The target was a bacterial protein of the TerB tellurite resistance family. Its site was a mostly helical surface, where tyrosines, methionines and small side chains lay among several glutamates and an arginine.

Target sequence: MPPLSELGKFKRLAELFVLAMKVNLTITHEQHQMAIYCLTEYGLSEHQAESFLNSGFEKLERGLIRNPELVMQAVADAFRPRDHGYILSQIQAILETQPITEEVQKFFDRCCEYLYHEM

The starting design was an 80-residue minibinder with two helices.

Starting sequence: NILREWIEEILERRRGLRLLFEAVNDFLEDSKPSRPDKKAARKILRELFKINRELNKALRVLIALAAEEEEEDDDDDDDD

Computed backbone of the complex, before any changes:
Amino acid sequence: MPPLSELGKFKRLAELFVLAMKVNLTITHEQHQMAIYCLTEYGLSEHQAESFLNSGFEKLERGLIRNPELVMQAVADAFRPRDHGYILSQIQAILETQPITEEVQKFFDRCCEYLYHEM
Amino acid sequence: NILREWIEEILERRRGLRLLFEAVNDFLEDSKPSRPDKKAARKILRELFKINRELNKALRVLIALAAEEEEEDDDDDDDD
């Protein structure tokens, strides 16, 4: 389990993954499980990762995530630039569990504007 | 089960790639590299991204197979 002082940044990351999952409005099992595995790379159990994702879904349902770019900025601020490229690869893994639509490509391009600084 | 073990192997490989991502990004940010070295480092990052993408394709297949096996086992669960 990661230190308590770092849970806030993983909650932010889970919010971004929820946004990635909801781009096409339907969520598949493969997509959801991929997001869980991405979070476990930071030391969370699968149960804890699912709890973080559920919290993000609740925020989205309550209208608390009105601007996806604010979540992208929050993740970029919470994680070091050295982590940003890998986070993009995790977002891509979640997005690619389903067909690549124009909306999927737009979402990924926006994430790159916040997380892919040099590349 | 074997599908779970293979999933763990893929996740271990992703963790290793994460370390390479970090090392290359540290080089770009800390060392003020020459233009040719900067270009080479960016090419390396693009290749690491492609490698991770292929690992994730394999992981997606394993996730789907594990889900199919779990549905068959869950249909027989009547212990309670």

All structures and binding outcomes here were computed predictions, and none was measured in an experiment. Each variant was made from, and compared with, the best design so far, called the parent sequence. Edits always refer to the binder.

## Variant 1

E29D/R46Q/I63V ranked lower than the parent sequence and was dropped. On the binder's second helix, Ile63 had rested against target Glu30, Gln33, Met34 and Tyr37. Valine, one carbon smaller, no longer reached Met34. Binder residue 29 only grazed the target and residue 46 made no lasting contact, so lost hydrophobic packing was a plausible cause, though it was not isolated.

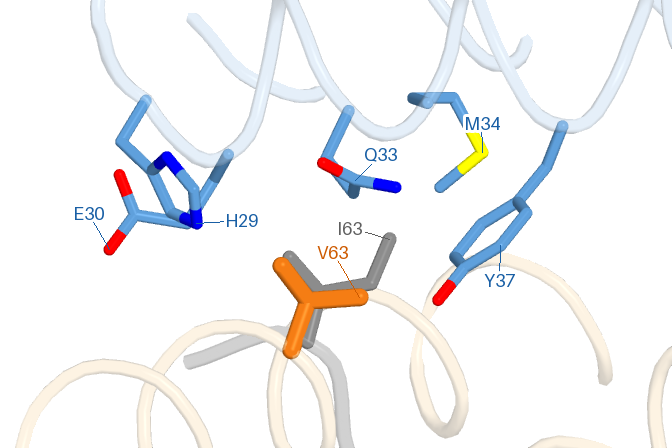
I63V is shown with the old side chain gray, the new one orange, and target His29, Glu30, Gln33, Met34 and Tyr37 blue. Here and below, any dashes link polar atoms that lie close in one sampled model; the discussion ignores those that don't recur across predictions.

## Variant 2

With R18L/N25T/R42K, predicted binding was reduced, and the parent sequence stayed. Arg18, on the binder's first helix, had hydrogen-bonded to the backbone of target Glu41 and lain against Tyr42 and Tyr86. Leucine kept only the Tyr86 contact. Binder Thr25 still touched target Arg82, while Lys42 kept the salt bridge to target Glu118 but lost the accompanying packing. The cost could not be assigned to one edit.

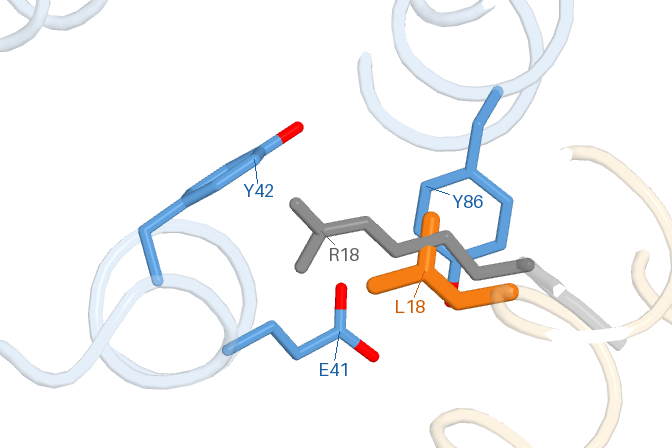
R18L is shown beside target Glu41, Tyr42 and Tyr86.

## Variant 3

N25Y/N52W/L59M was inferior by the score and was set aside. Binder Trp52 exchanged asparagine's hydrogen bond to target Ser89 for one to Tyr86, and spread over Tyr86, Ser89, Gln90 and Ala93. Binder Tyr25 stayed against target Arg82, but Met59 lost target Tyr37. Unedited binder residues also lost contacts with target Leu88, Gln92 and Met34, suggesting that the added bulk disturbed the second helix's fit.

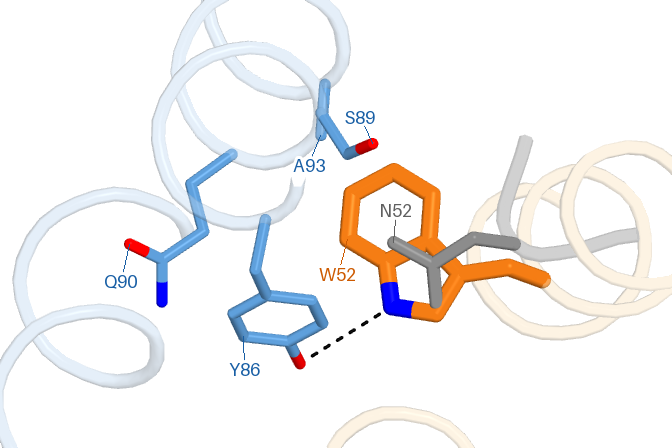
N52W appears with target Tyr86, Ser89, Gln90 and Ala93.

## Variant 4

R4S/N25S ranked higher and became the parent sequence. Near the binder's N-terminus, Ser4 gave up arginine's salt bridge to target Glu46, so that pair appeared dispensable. Binder Ser25 lay against target Arg82, as asparagine had. A smaller side chain may have fitted better there, but the contacts did not explain the gain.

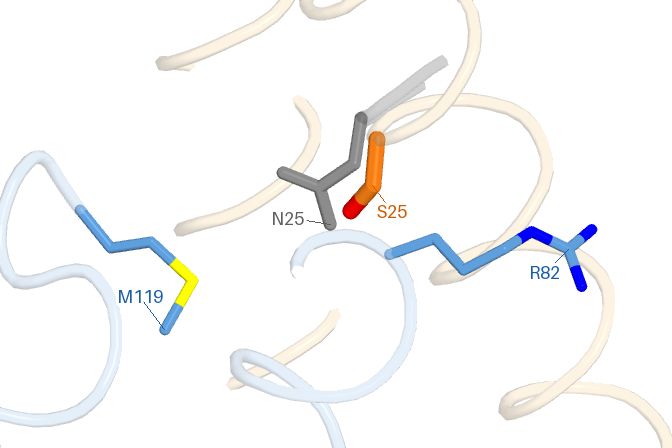
N25S is drawn with target Arg82 and Met119.

## Variant 5

I7P/I63V/A67V was computed to be strongly unfavorable and was discarded. Binder Val63 again lost target Met34, while Val67 made fuller contact with target His29. Binder Pro7 still touched target Tyr37, but proline lacks the backbone NH used in helical hydrogen bonds and may have distorted the first helix.

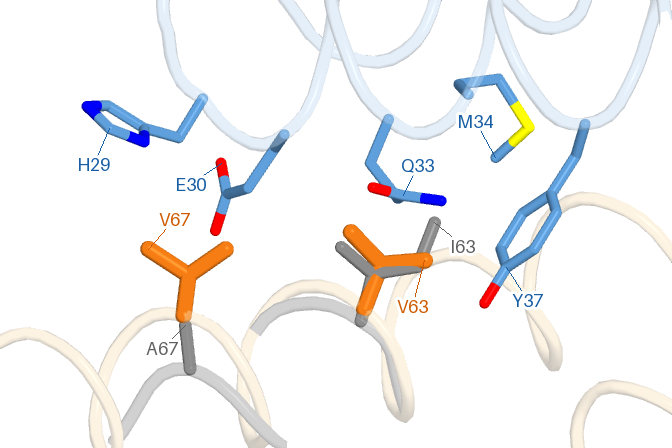
I63V and A67V are shown with target His29, Glu30, Gln33, Met34 and Tyr37.

## Variant 6

I7Y/A67V ranked far lower, leaving the parent sequence in place. Binder Tyr7 kept the contact with target Tyr37 and Val67 again met target His29, while binder Ala64 lost target Glu30. These modest changes hardly explained so large a drop. Both this variant and the previous one replaced Ile7 and introduced Val67, so either change could have been responsible.

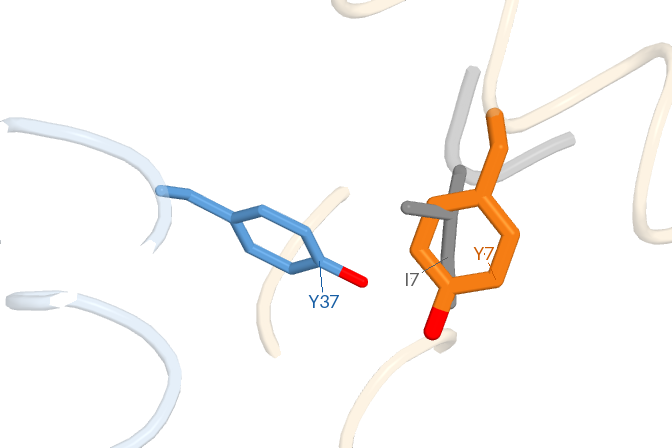
I7Y is shown next to target Tyr37.

## Variant 7

Predicted binding was greatly reduced by L11E/L45V/F49Y, which was not kept. In the parent sequence, binder Leu11 had touched target Tyr37, Leu45 had touched target Met119, and Phe49 had covered target Leu88, Ser89 and Met119. The variant could not be placed reliably, so its contacts were unknown. Putting a charge at the hydrophobic position 11 was one possible cause.

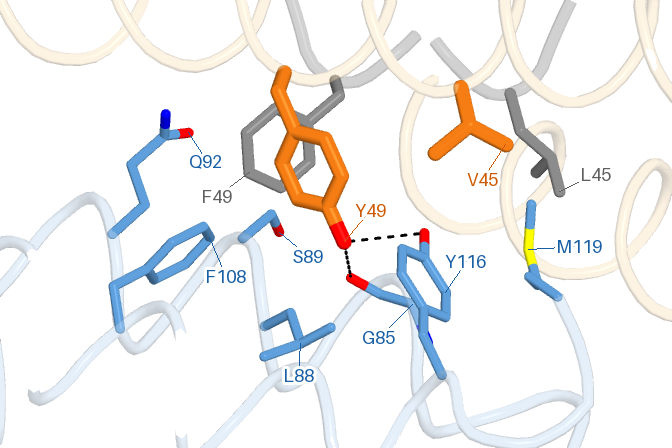
F49Y and L45V appear with target Gly85, Leu88, Ser89, Gln92, Phe108, Tyr116 and Met119.

## Variant 8

R14E/R18Q/E22Y left predicted binding essentially unchanged and was not carried forward. Binder Glu14 replaced a salt bridge to target Glu41 with a like-charge approach, and Gln18 kept only target Tyr86. Binder Tyr22 lost the salt bridge to target Arg82, but hydrogen-bonded to Asp83, where glutamate had faced a like charge. That relief, with new packing of binder Leu11 and Arg15 on target Glu41, may have offset the losses.

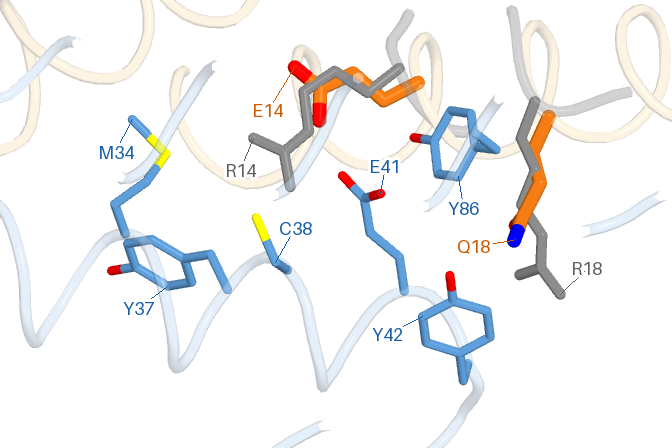
R14E and R18Q are drawn with target Met34, Tyr37, Cys38, Glu41, Tyr42 and Tyr86.

## Variant 9

R15Q/F21L/A64E was far inferior by the score and was dropped. The ring of binder Phe21 had lain over target Gly85 and Tyr86, where glycine's lack of a side chain leaves room for a flat group. Leucine only brushed Tyr86. Binder Glu64 also brought a negative charge beside target Glu30. Either change could have outweighed the new hydrogen bond from binder Gln15 to the backbone of target Glu41.

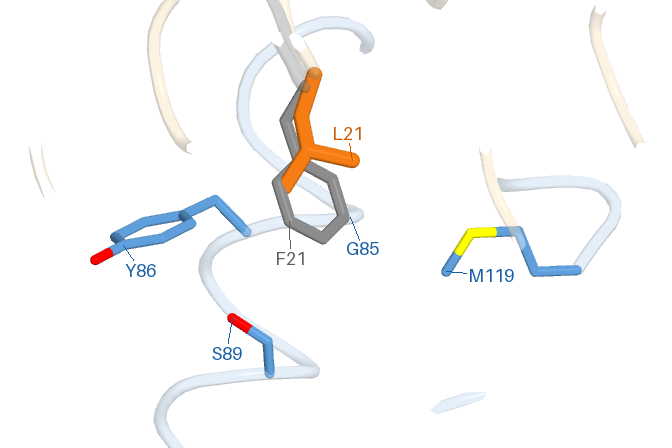
F21L is shown with target Gly85, Tyr86, Ser89 and Met119.

## Variant 10

R42Q/L59E/A67K ranked far lower, and the parent sequence was retained. No dependable binding arrangement emerged. Binder Arg42 had paired with target Glu118, Leu59 had nestled against target Met34 and Tyr37, and Ala67 had only skimmed target His29. Burying a carboxylate is costly, which made Glu59 a reasonable but unproven suspect.

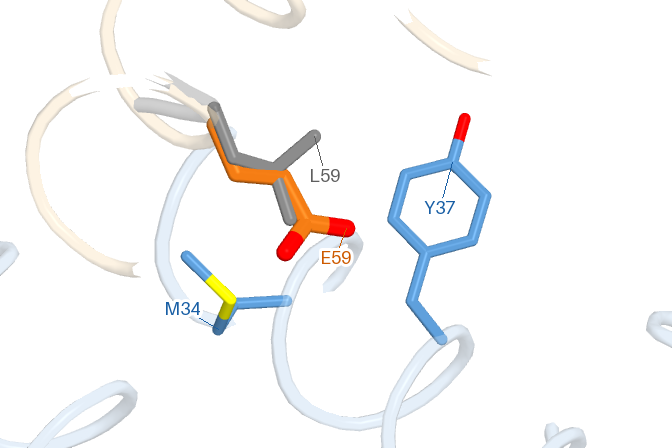
L59E, laid onto the earlier design's pose, appears with target Met34 and Tyr37.

## Variant 11

R42E/N52Y/I63L was computed to be unfavorable and was not adopted. Charge reversal at binder position 42 removed the salt bridge to target Glu118, and binder Leu63, like valine, missed target Met34. Binder Tyr52 hydrogen-bonded to target Glu41 and touched Tyr86, Ser89 and Gln90. Meanwhile binder Arg18, Phe21 and Glu22 lost contacts, perhaps because the large ring displaced the first helix.

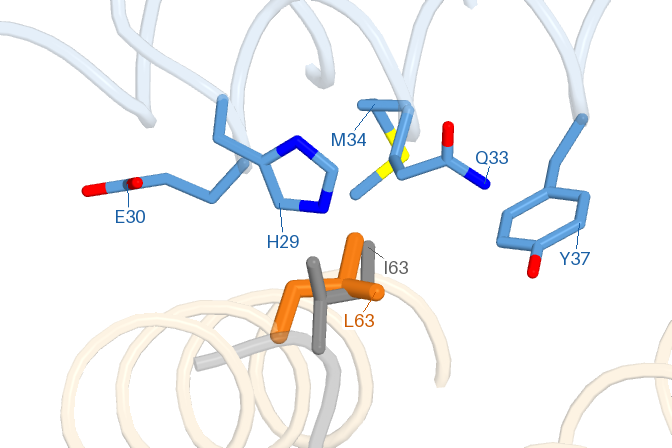
I63L is shown with target His29, Glu30, Gln33, Met34 and Tyr37.

## Variant 12

E29M/R42K ranked about level with the parent sequence, which stayed. Binder Met29 touched target Pro81 as glutamate had, and Lys42 preserved both the packing and the salt bridge with target Glu118. Lysine thus seemed an adequate substitute, making it a less likely cause of the decline in variant 2.

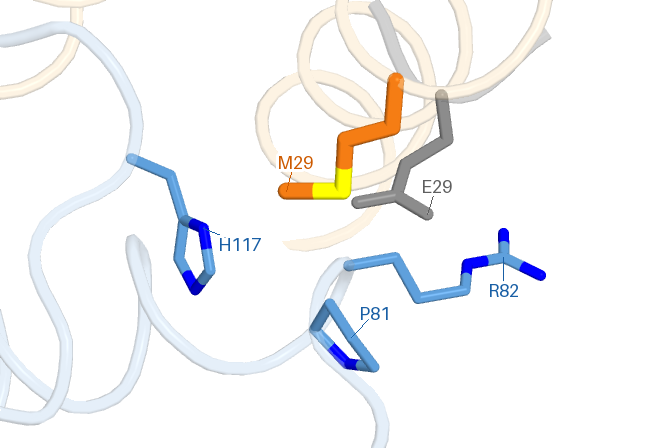
E29M is drawn with target Pro81, Arg82 and His117.

## Variant 13

With E12R/S25A/N56S, predicted binding improved, and all the edits were carried forward. Binder position 12 had no stable target contact before or after. Binder Ala25 remained against target Arg82, and Ser56 kept target Ala93 while releasing Met34. No new contact accounted for the gain. Alanine's preference for helices, a closer fit of small side chains, or less negative charge near an acidic site could each have helped.

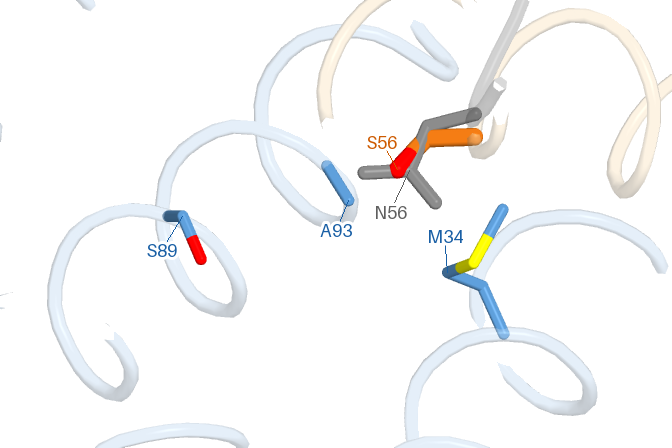
N56S appears with target Met34, Ser89 and Ala93.

## Variant 14

E29L/N52H/D74A was superior by the score and became the parent sequence. Binder Leu29 settled against the nonpolar ring of target Pro81, which glutamate had only grazed. Binder His52 moved the hydrogen bond from target Ser89 to Tyr86 and packed against both, while binder position 74 remained without steady contact. Tryptophan had also bonded to Tyr86, so any advantage of histidine probably lay in its smaller ring.

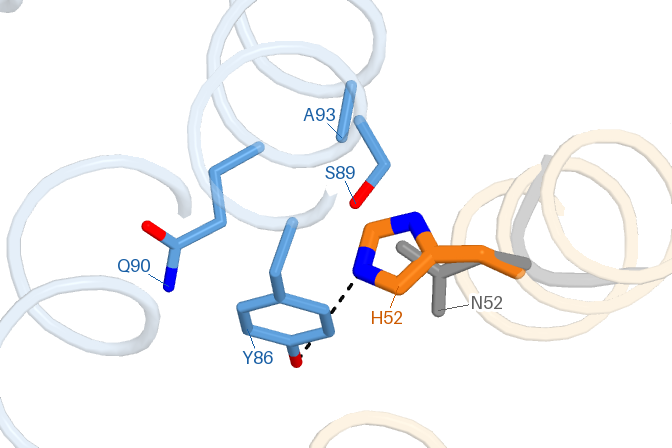
N52H is shown with target Tyr86, Ser89, Gln90 and Ala93.

## Variant 15

L28I/R60V/D78G was computed to be roughly neutral and was not kept. Binder Ile28 retained target Met119, and position 78 had no lasting contact. Binder Arg60 had hydrogen-bonded to the backbone of target Glu96 and touched Thr97, whereas valine met Glu30. Binder Ser56 lost target Ala93 and Ile63 lost target Met34, a caution against blaming earlier declines on the Met34 contact alone.

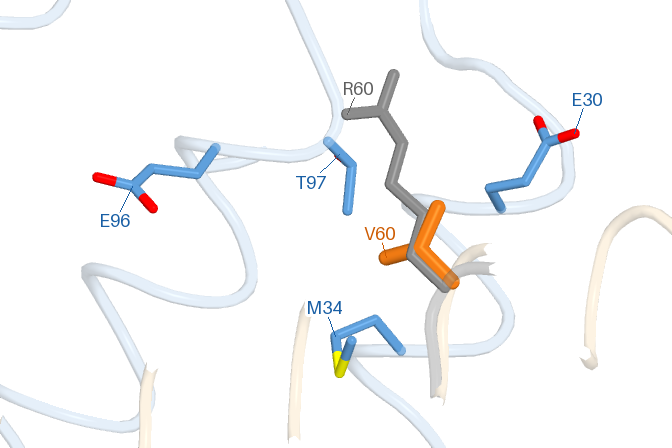
R60V is drawn with target Glu30, Met34, Glu96 and Thr97.

## Variant 16

After R18L/F49S/R60Y, predicted binding was about unchanged, and the parent sequence stood. Binder Leu18 again kept only target Tyr86, and Ser49 traded phenylalanine's packing for a hydrogen bond to target Ser89. Binder Tyr60 spread across target Glu30, Met34, Ala93, Glu96 and Thr97 and hydrogen-bonded to the backbones of Ala93 and Ile94, possibly compensating for those losses.

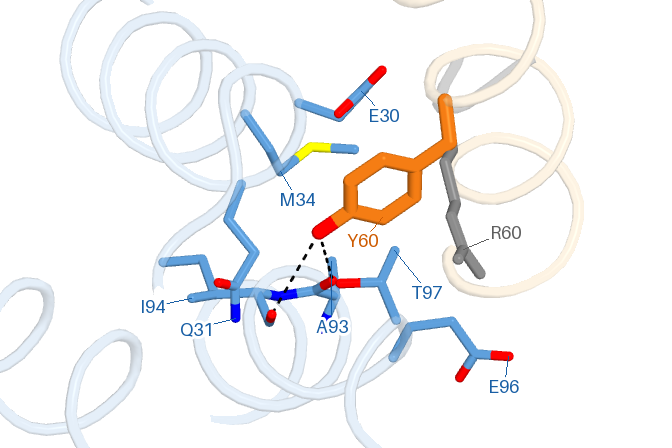
R60Y appears with target Glu30, Gln31, Met34, Ala93, Ile94, Glu96 and Thr97.

## The final design

Variant 14 was the best overall. It carried R4S/E12R/N25A/E29L/N52H/N56S/D74A, ranked far higher than the start, and had a confidently predicted interface.

Final sequence: NILSEWIEEILRRRRGLRLLFEAVADFLLDSKPSRPDKKAARKILRELFKIHRELSKALRVLIALAAEEEEEDADDDDDD

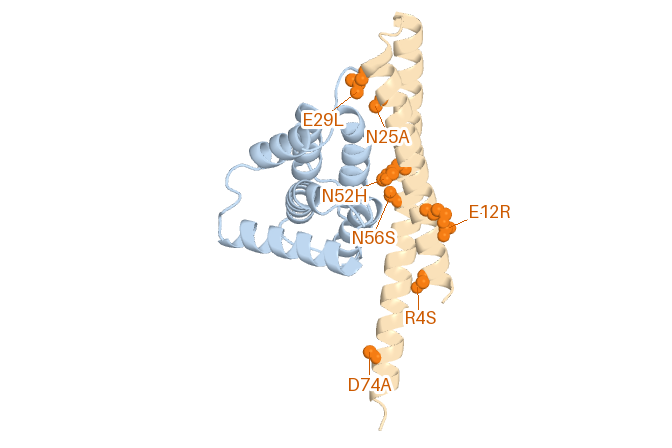
The final complex is shown with the target pale blue, the binder pale orange, and side chains that differ from the start as orange spheres.

Because edits always came in groups, preferences at single positions remained inferences. The predictions favored hydrophobic binder residues at 7, 11, 59 and 63 around target Tyr37, with the last two also reaching Met34, and binder Phe21 over target Gly85 and Tyr86. Higher-ranked binders had small side chains at 25 and 56, facing target Arg82 and Ala93, leucine at 29 against target Pro81, and histidine at 52 beside target Tyr86 and Ser89.

Salt bridges joined binder Arg14, Arg42 and Arg53 to target Glu41, Glu118 and Glu96, and binder Glu22 and Asp26 to target Arg82. Even so, binder positions 14, 18, 22, 49 and 60 tolerated quite different chemistry when other contacts were gained, and 42 accepted lysine. The predictions disfavored binders with glutamate at 11, 42, 59 or 64, large aromatic rings at 25 or 52, valine at 67, or the tested replacements of Ile7, Phe21 and Ile63.